Side-chain requirements of a minibinder against an Enterobacterales synthase

The site on 2-succinyl-6-hydroxy-2,4-cyclohexadiene-1-carboxylate synthase from Enterobacterales posed a mixed chemical problem: a binder had to cover a largely nonpolar helical surface bordered by both acidic and basic side chains. Mutants of a 63-residue minibinder were each compared with the best design so far. All structures and binding effects described here were computed, and none was measured in a laboratory.

Target sequence: MILHACWQGKRRPDRPVLVWLHGLLGSARDWQPVQSLLADWPQLAIDLPGHGGSQAHPVGGFEPLSENINQTLRRYHVGRYWLIGYSLGGRVALYHACRHAGSALQGLVVEGAHFGLNDPAQRQQRQAQDARWAEDFRTLPLAQTLDAWYRQPIFAGLTGQQRAALIAARSGNHPAAIAAMLQATSLSQQPCLLAELRHLQRPFSYFCGEHDQKFRQLAQQASLPCTPIPAAGHNAHRENPVAFAGLLAQRLHSEEH

Starting binder sequence: MLTEEDLEEIRRIVRRRVRRPLLYLELRRKGKRVYVFYRLRLGKIFIAPDDPEEPGKIYVVRP

Predicted starting complex, target first:
């Protein structure tokens, strides 16, 4: 199935397409501030299943989702591309890059993404946690579940005003579709991709907000270089799009030499 | 909020510094952090103040 996606910029044979994958509760539109700063690049922002223009798309886990991404890239005639993903979209991007991308993938950037859990007990705990969130999305008022979601420790840096703005921005989500996507792409269902990532034969960057302590520690523990995004927490492309775009542009230009 | 004077000062700083295809700076204006991005090909300066009251605010000016 073809996912809804938003194209921006002119095709250029000398430049790969920037392909963007949003996080849970987001959409292709979340990337607009960063995309506008990278106007010289052709860009395709994809709505993941259950989100944005893909709200009615069925969700089947990481394998069918990678297939849907490849079908969407073919529909837009994307040849060479860089894949950029945030949080859930970063985990989807990792899976896609390691298992399903061929020579067309030129580089991978993930923002605040987990590589996967090795410990069966940790997988079981995560599965139960995600099932509880999915049940809350299905059964409670959306604004209430969103408030609880943005009070998680990874969002501790948000002011009350920033949290209210996020809740409002995410109020257009379909709760049942969000619940389905959260369970189907749970971290408990993801293989641990760290070993495969270390053998990836393409440029890789891990972007992380300077205040996102959990994911900075995760990258450090994995012995992966981390590019900190100044003055930002977990959702760094939203919280400092200028720094995000600038650091990404530096990475993209370094690979052109 | 950045004033016209603040924006003009930032424009002067950018004009003095760059022949490169892109520039990223972290500046201070009246004790507050300001993030500046300039692309030579676009001929535009993108300015993001560190202001929790206006998250994601970007000013766009010419150098």
């Amino acid at each position: 199935m073809i996912l809804h996606a938003c194209w921006q910029g002119k095709r250029r044979p000398d430049r790969p397409v920037l392909v963007w994958l949003h996080g849970l509760l987001g959409s292709a539109r979340d990337w607009q501030p960063v995309q506008s700063l990278l106007a010289d690049w052709p860009q395709l922002a994809i709505d993941l299943p259950g989100h944005g223009g893909s709200q009615a798309h069925p969700v089947g886990g990481f394998e069918p989702l990678s297939e849907n991404i490849n079908q969407t890239l073919r529909r837009y005639h994307v040849g060479r591309y860089w894949l950029i993903g945030y949080s859930l979209g970063g985990r989807v991007a990792l899976y896609h890059a390691c298992r399903h991308a061929g020579s067309a993938l030129q580089g991978l950037v993930v923002e605040g993404a987990h590589f996967g859990l090795n410990d069966p007990a940790q997988r079981q705990q995560r599965q139960a946690q995600d099932a509880r969130w999915a049940e809350d999305f299905r059964t409670l008022p959306l604004a209430q579940t969103l408030d609880a979601w943005y009070r998680q420790p990874i969002f501790a840096g948000l002011t009350g005003q920033q949290r209210a703005a996020l809740i409002a921005a995410r109020s257009g989500n379909h709760p049942a579709a969000i619940a389905a996507m959260l369970q189907a792409t749970s971290l408990s269902q993801q293989p641990c991709l760290l070993a495969e990532l270390r053998h990836l034969q393409r440029p890789f960057s891990y972007f992380c907000g300077e205040h996102d302590q959990k994911f900075r520690q995760l990258a450090q523990q994995a012995s992966l270089p981390c590019t900190p995004i100044p003055a930002a927490g977990h959702n760094a492309h939203r919280e400092n799009p200028v720094a995000f775009a600038g650091l990404l542009a530096q990475r993209l230009h370094s690979e052109e030499h | 909020m950045l004033t016209e004077e603040d924006l003009e000062e930032i424009r002067r700083i950018v004009r003095r510094r760059v022949r490169r295809p892109l520039l990223y700076l972290e500046l201070r204006r009246k004790g507050k952090r300001v993030y500046v991005f300039y692309r030579l090909r676009l001929g535009k300066i993108f300015i993001a103040p560190d202001d929790p009251e206006e998250p994601g605010k970007i000013y766009v000016v010419r150098p």

1. Against the starting design, the binder mutation Ala48→Val gave far weaker predicted binding. Ala48, on the third strand, had rested against target Val242, and the mutant could not be placed reliably. A branched side chain may have been too bulky there.

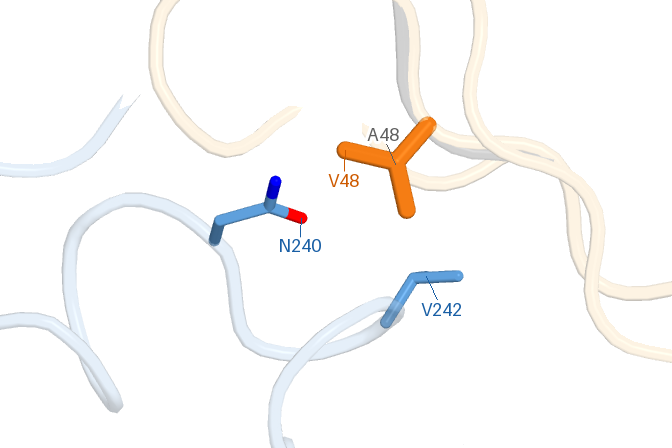
Ala48→Val overlaid on the earlier pose, with the old side chain gray, the new one orange, and target Asn240 and Val242 blue. These views use one predicted model apiece and draw its polar contacts as dashes; the discussion ignores those that don't recur across predictions.

2. Introducing Leu42→Ile and Ala48→Met made modelled binding much looser. Binder loop residue Leu42 had touched target Ala39, but no dependable complex remained. A second larger residue at position 48 fitted the idea of limited room, although the loop mutation may have contributed.

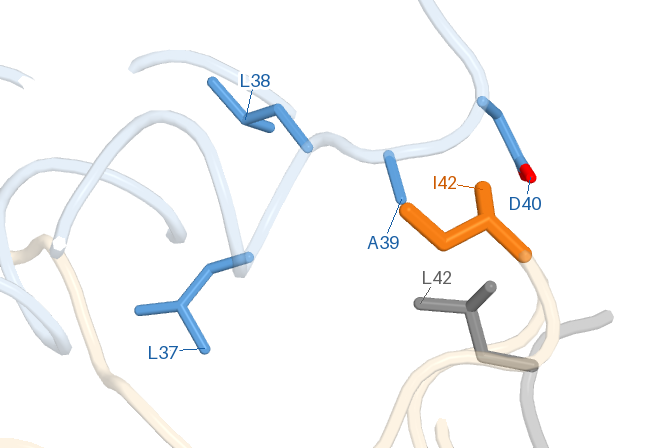
Leu42→Ile overlaid on the earlier pose, near target Leu37, Ala39 and Asp40.

3. Predicted affinity with Glu26→Tyr and Pro52→Thr was severely compromised. Glu26, on the first strand, had only grazed target Pro230, as loop residue Pro52 had target Thr159. These marginal contacts did not explain why the mutant lacked a defined binding mode.

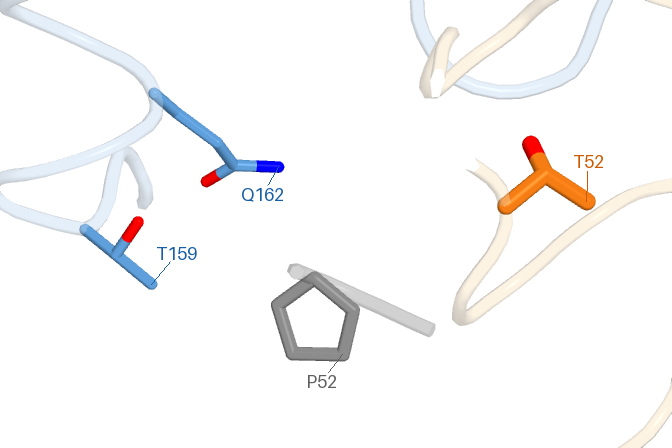
Pro52→Thr overlaid on the earlier pose, near target Thr159 and Gln162.

4. Relative to the start, Leu22→Pro, Glu26→Lys and Phe46→Arg gave far weaker computed binding. Binder Leu22 and Phe46 had covered target Ala249 and Leu37, respectively, and the mutant's placement was uncertain. Proline may have distorted the first strand, while arginine probably suited a nonpolar contact poorly.

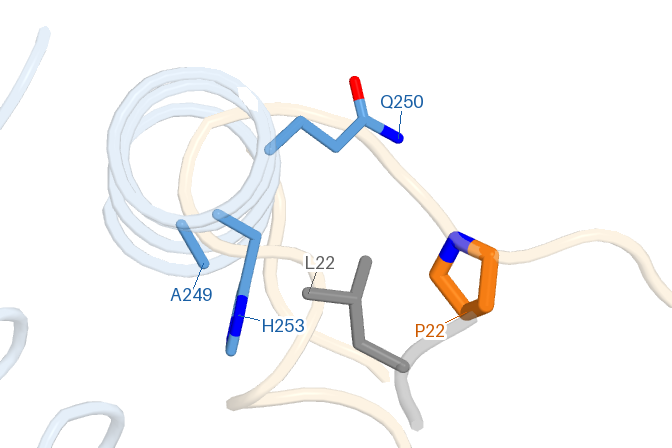
Leu22→Pro overlaid on the earlier pose, near target Ala249, Gln250 and His253.

5. With Phe37→Ser introduced, much looser binding was predicted. This second-strand ring had lain across target Leu37, Gly246 and Ala249. Small, polar serine presumably could not fill that space, and no credible arrangement emerged.

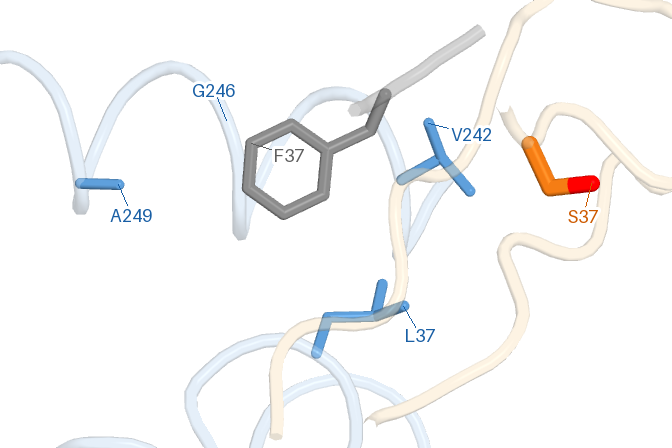
Phe37→Ser overlaid on the earlier pose, near target Leu37, Gly246 and Ala249.

6. Expected affinity with Pro55→Arg was greatly improved. The loop proline had scarcely reached target Gln162, whereas arginine hydrogen-bonded to that residue and to the backbone of target Gly157, and formed a salt bridge with target Glu239. Its length, charge and multiple donors apparently suited this polar patch. Binder Phe46 also gained contact with target Val242, and the binder's Pro52 backbone bonded to target Gln162. This mutant became the best design so far.

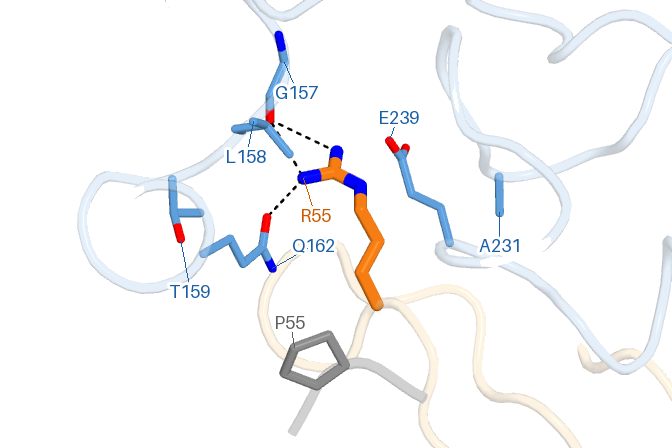
Pro55→Arg with target Gly157, Gln162 and Glu239.

7. Compared with the Arg55 design, Phe37→Pro with Phe46→Leu was predicted to bind far more weakly. Binder Phe37 had by now spanned target Leu37, Leu38, Ala245, Gly246 and Ala249, while binder Phe46 covered target Leu37 and Val242. Losing both rings, or placing proline in a strand, could explain the absence of a reliable complex.

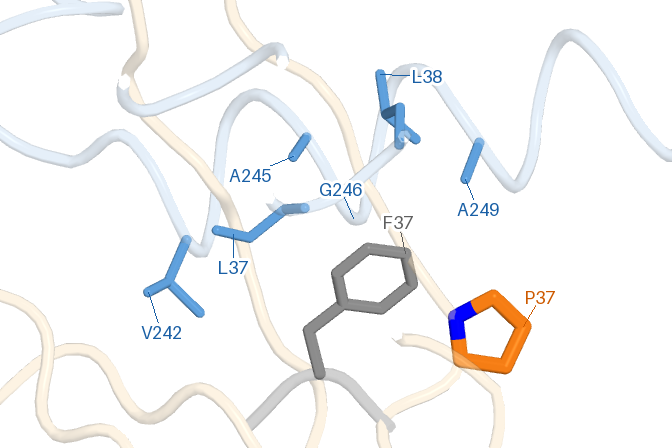
Phe37→Pro overlaid on the earlier pose, near target Leu37, Leu38 and Gly246.

8. Introducing Phe37→Tyr alone made computed binding much looser. Only a hydroxyl was added, yet the binder could no longer be positioned with confidence. The nonpolar surroundings of the ring probably offered that group neither room nor a hydrogen-bond partner.

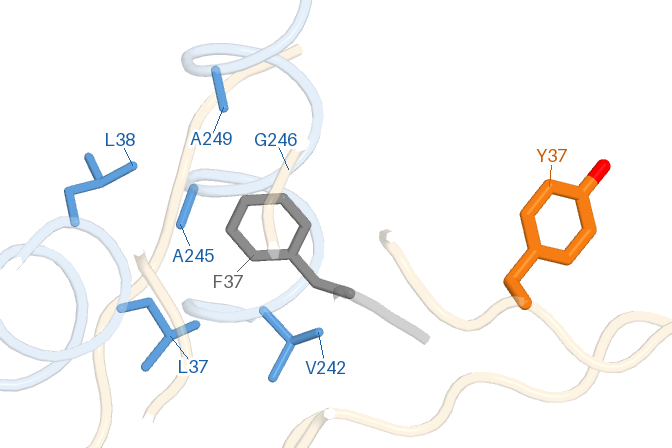
Phe37→Tyr overlaid on the earlier pose, near target Leu38, Ala245 and Ala249.

9. Modelled affinity with Tyr24→Glu and Leu42→Asn was severely compromised. Tyr24, on the first strand, had lain along target Ala243, Gly246, Leu247 and Gln250, and binder Leu42 against target Leu37. The mutant had no trustworthy orientation, plausibly because both replacements were too polar for these surfaces.

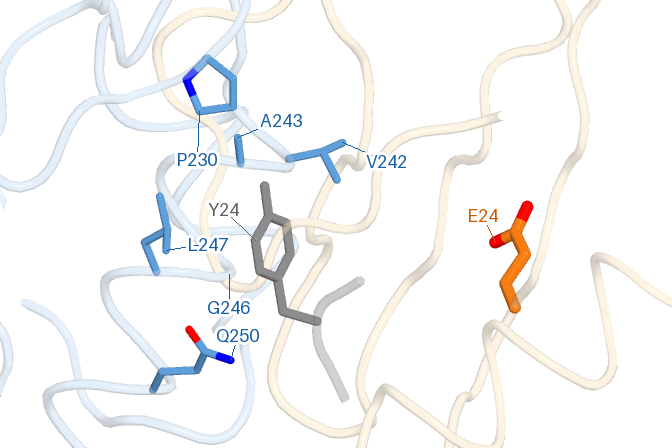
Tyr24→Glu overlaid on the earlier pose, near target Ala243, Leu247 and Gln250.

10. Against the best design so far, Arg29→Tyr with Arg41→Glu gave stronger predicted binding. Binder loop residue Arg41 had faced the like charges of target Arg12 and Arg15. Glutamate formed salt bridges with both, despite lying against the acidic target Asp40, and binder Leu22 gained contact with target Trp41. Position 29 made no persistent contact in either form, so the charge reversal was the likelier cause, though it was not tested alone. Both mutations were carried forward.

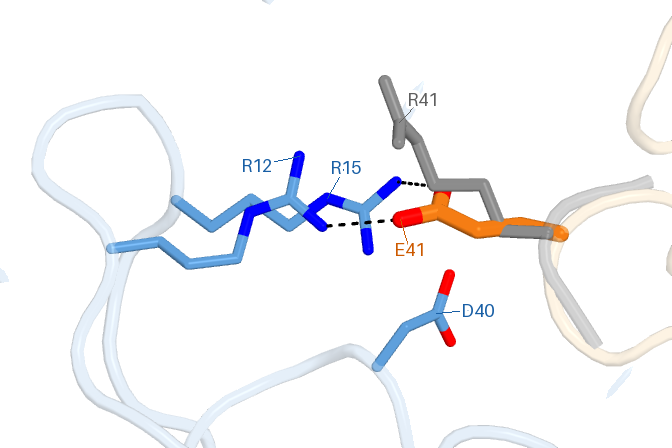
Arg41→Glu with target Arg12, Arg15 and Asp40.

11. When Tyr24→Val, Arg39→Trp and Glu41→His were introduced, expected binding became much looser. Valine no longer reached target Ala243 or Leu247. On the second strand, tryptophan lay against target Leu38, Asp40 and Trp41, but gave up arginine's salt bridge to target Asp40 and hydrogen bond to the target Leu37 backbone. Histidine lost the bridges to the target arginines. The new packing seemingly could not offset these combined losses.

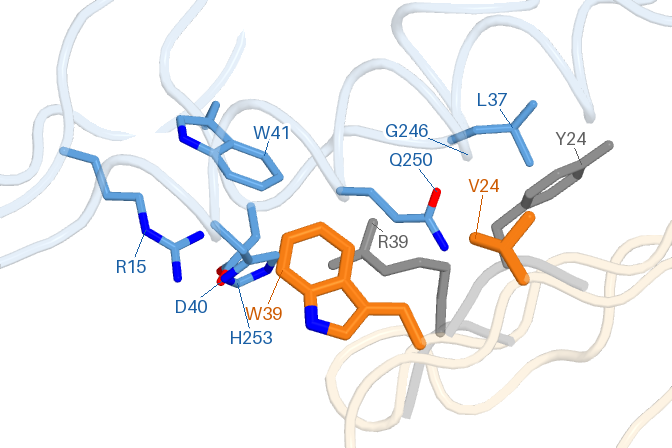
Arg39→Trp and Tyr24→Val with target Asp40, Trp41, Gly246 and Gln250.

12. Computed affinity with Glu41→Asn, Phe46→Ile and Ile47→Met was heavily compromised. Neutral asparagine hydrogen-bonded to target Asp40 but no longer paired with target Arg12 and Arg15. Binder Ile46 kept the ring's partners, while position 47 lost a glancing contact with target Val242. The missing salt bridges probably mattered, although binder Leu22, Leu42 and Pro52 also lost contacts.

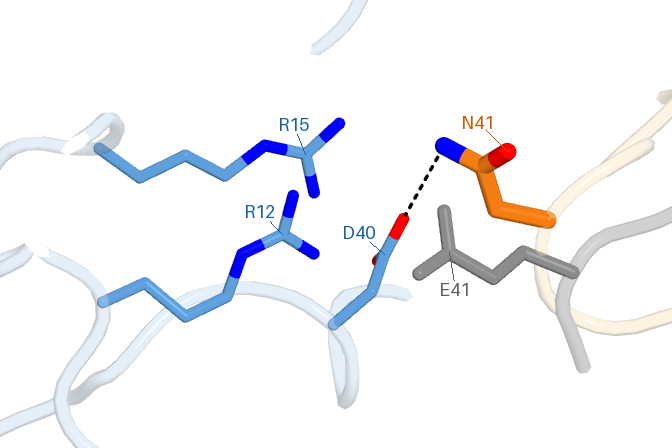
Glu41→Asn with target Arg12, Arg15 and Asp40.

13. Relative to the best design so far, Asp51→Ala with Arg55→Ile gave weaker modelled binding. Isoleucine still lay against target Gln162 and Glu239 but could make none of arginine's hydrogen bonds or its salt bridge. Since binder position 51 had no lasting contact either way, the result suggested that packing alone was a poor substitute at position 55.

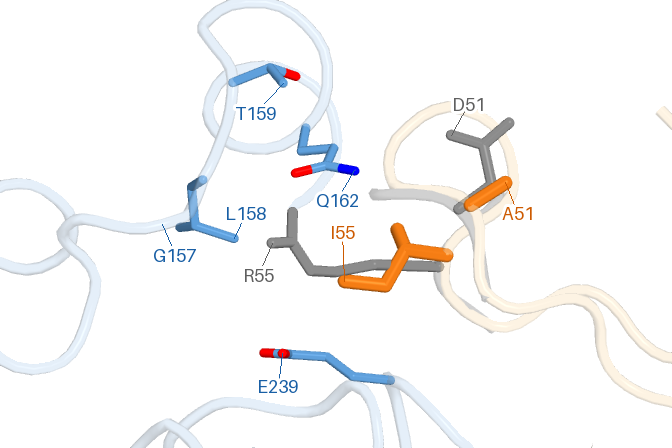
Arg55→Ile and Asp51→Ala with target Gly157, Gln162 and Glu239.

14. Introducing Phe37→Met and Leu42→His loosened predicted binding. Methionine retained target Leu37, Ala245 and Gly246 but missed Leu38 and Ala249, apparently a partial replacement for the ring. Histidine only brushed the target where leucine had nestled, and the salt bridge from binder Glu41 to target Arg12 disappeared.

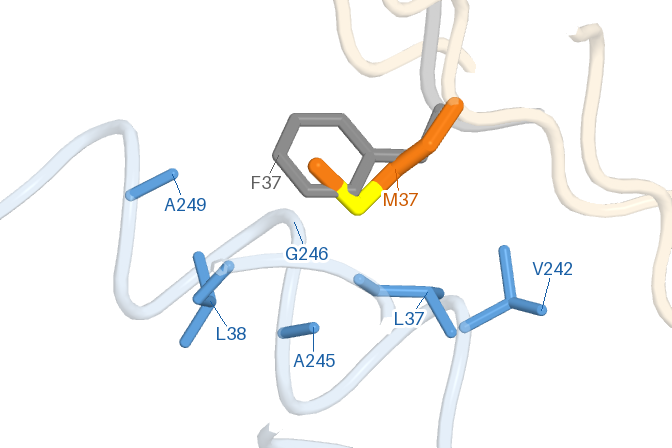
Phe37→Met with target Leu37, Leu38, Ala245, Gly246 and Ala249.

15. Expected affinity with Tyr24→Leu and Asp50→Asn was compromised. Leucine kept most of tyrosine's partners, added target Val242 and made a backbone hydrogen bond to target Gln250. Binder position 50 still grazed target Ala231, and binder Leu22 exchanged target Trp41 for Gln250. These contacts did not clearly explain the decline.

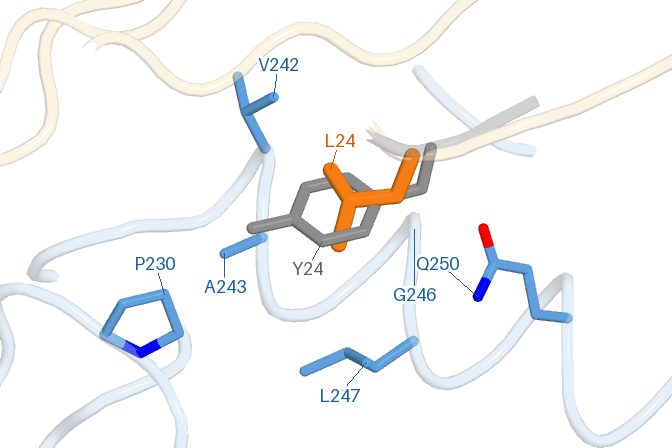
Tyr24→Leu with target Val242, Ala243, Leu247 and Gln250.

16. Compared with the best design so far, Leu22→Phe, Phe46→Tyr and Arg55→Lys gave weaker computed binding. Binder Phe22 traded target Trp41 for Gln250 and His253, and binder Tyr46 lost target Val242. Lysine only skimmed target Gln162 and Glu239, and their hydrogen bonds to the backbone of binder Pro52 and Gly56 were lost. Positive charge alone seemed not to reproduce arginine's network, although no mutation was isolated.

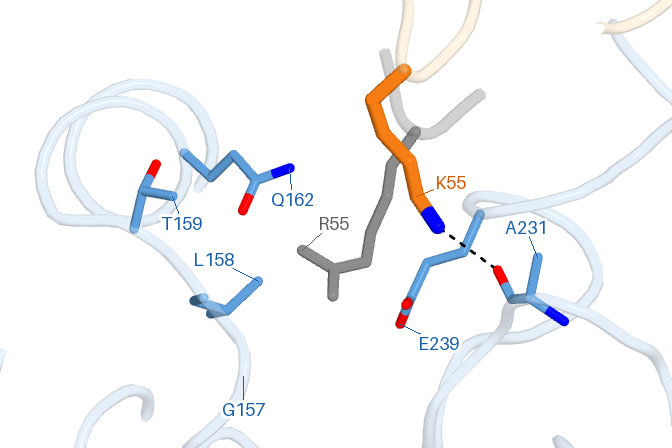
Arg55→Lys with target Gly157, Gln162, Ala231 and Glu239.

17. With Arg33→Pro, Glu41→Asp and Arg55→Pro introduced, looser binding was predicted. Position 33, on the second strand, lost its salt bridge to target Glu210, and binder Pro55 kept only a contact with target Gln162. Aspartate remained near the like charge of target Asp40 without bridging to the target arginines, presumably because it was too short. Any of these losses could have contributed.

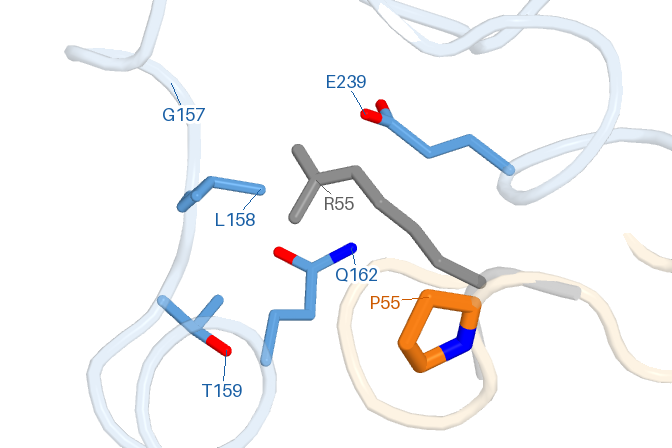
Arg55→Pro with target Gly157, Gln162 and Glu239.

18. Modelled affinity with Leu23→Gln, Asp50→Glu and Asp51→Ala was improved. Binder positions 23, on the first strand, and 51, in a loop, had no stable target contact before or after, and Glu50 grazed target Ala231 just as aspartate had. The contacts left the gain unexplained, and all three mutations were retained.

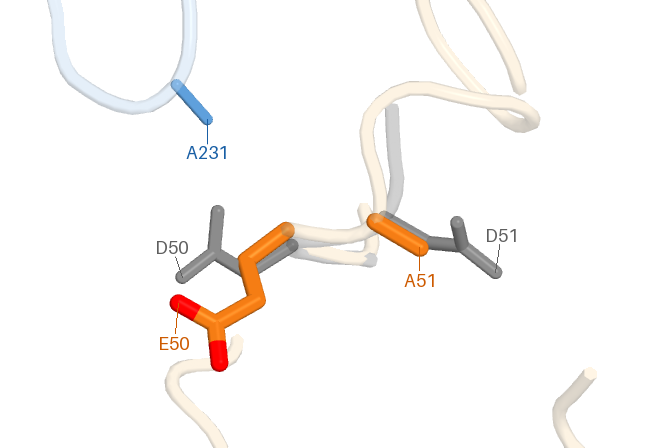
Asp50→Glu and Asp51→Ala with target Ala231.

Mutant 18 was the best design overall, with a confidently modelled interface and far stronger predicted binding than the start. It carried Leu23→Gln, Arg29→Tyr, Arg41→Glu, Asp50→Glu, Asp51→Ala and Pro55→Arg.

Final binder sequence: MLTEEDLEEIRRIVRRRVRRPLQYLELRYKGKRVYVFYRLELGKIFIAPEAPEERGKIYVVRP

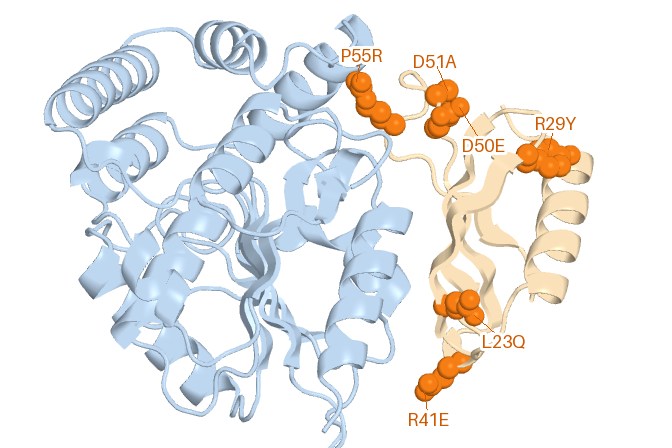
The final complex, with the target pale blue, the binder pale orange and side chains that differ from the start as orange spheres.

For this target, the predictions favored a close-fitting, largely nonpolar sheet laid over target Leu37 and the helical stretch from Val242 to Ala249. On the binder, that meant phenylalanine at position 37 and a small residue, alanine, at 48, both supported by single mutations. Combined mutations also pointed, less directly, to keeping Leu22, Tyr24, Phe46 and the loop residue Leu42.

Around this core, the predictions favored complementary charges with sufficient reach. The clearest was binder Arg55, engaging target Gly157, Gln162 and Glu239, followed by binder Glu41 opposite target Arg12 and Arg15. Binder Arg39 and Arg33 supplied further salt bridges to target Asp40 and Glu210, respectively. The predictions disfavored designs with extra bulk at position 48, a hydroxyl at 37, proline in the contacting strands, charged residues on the nonpolar face, or shorter or neutral side chains at 41 and 55.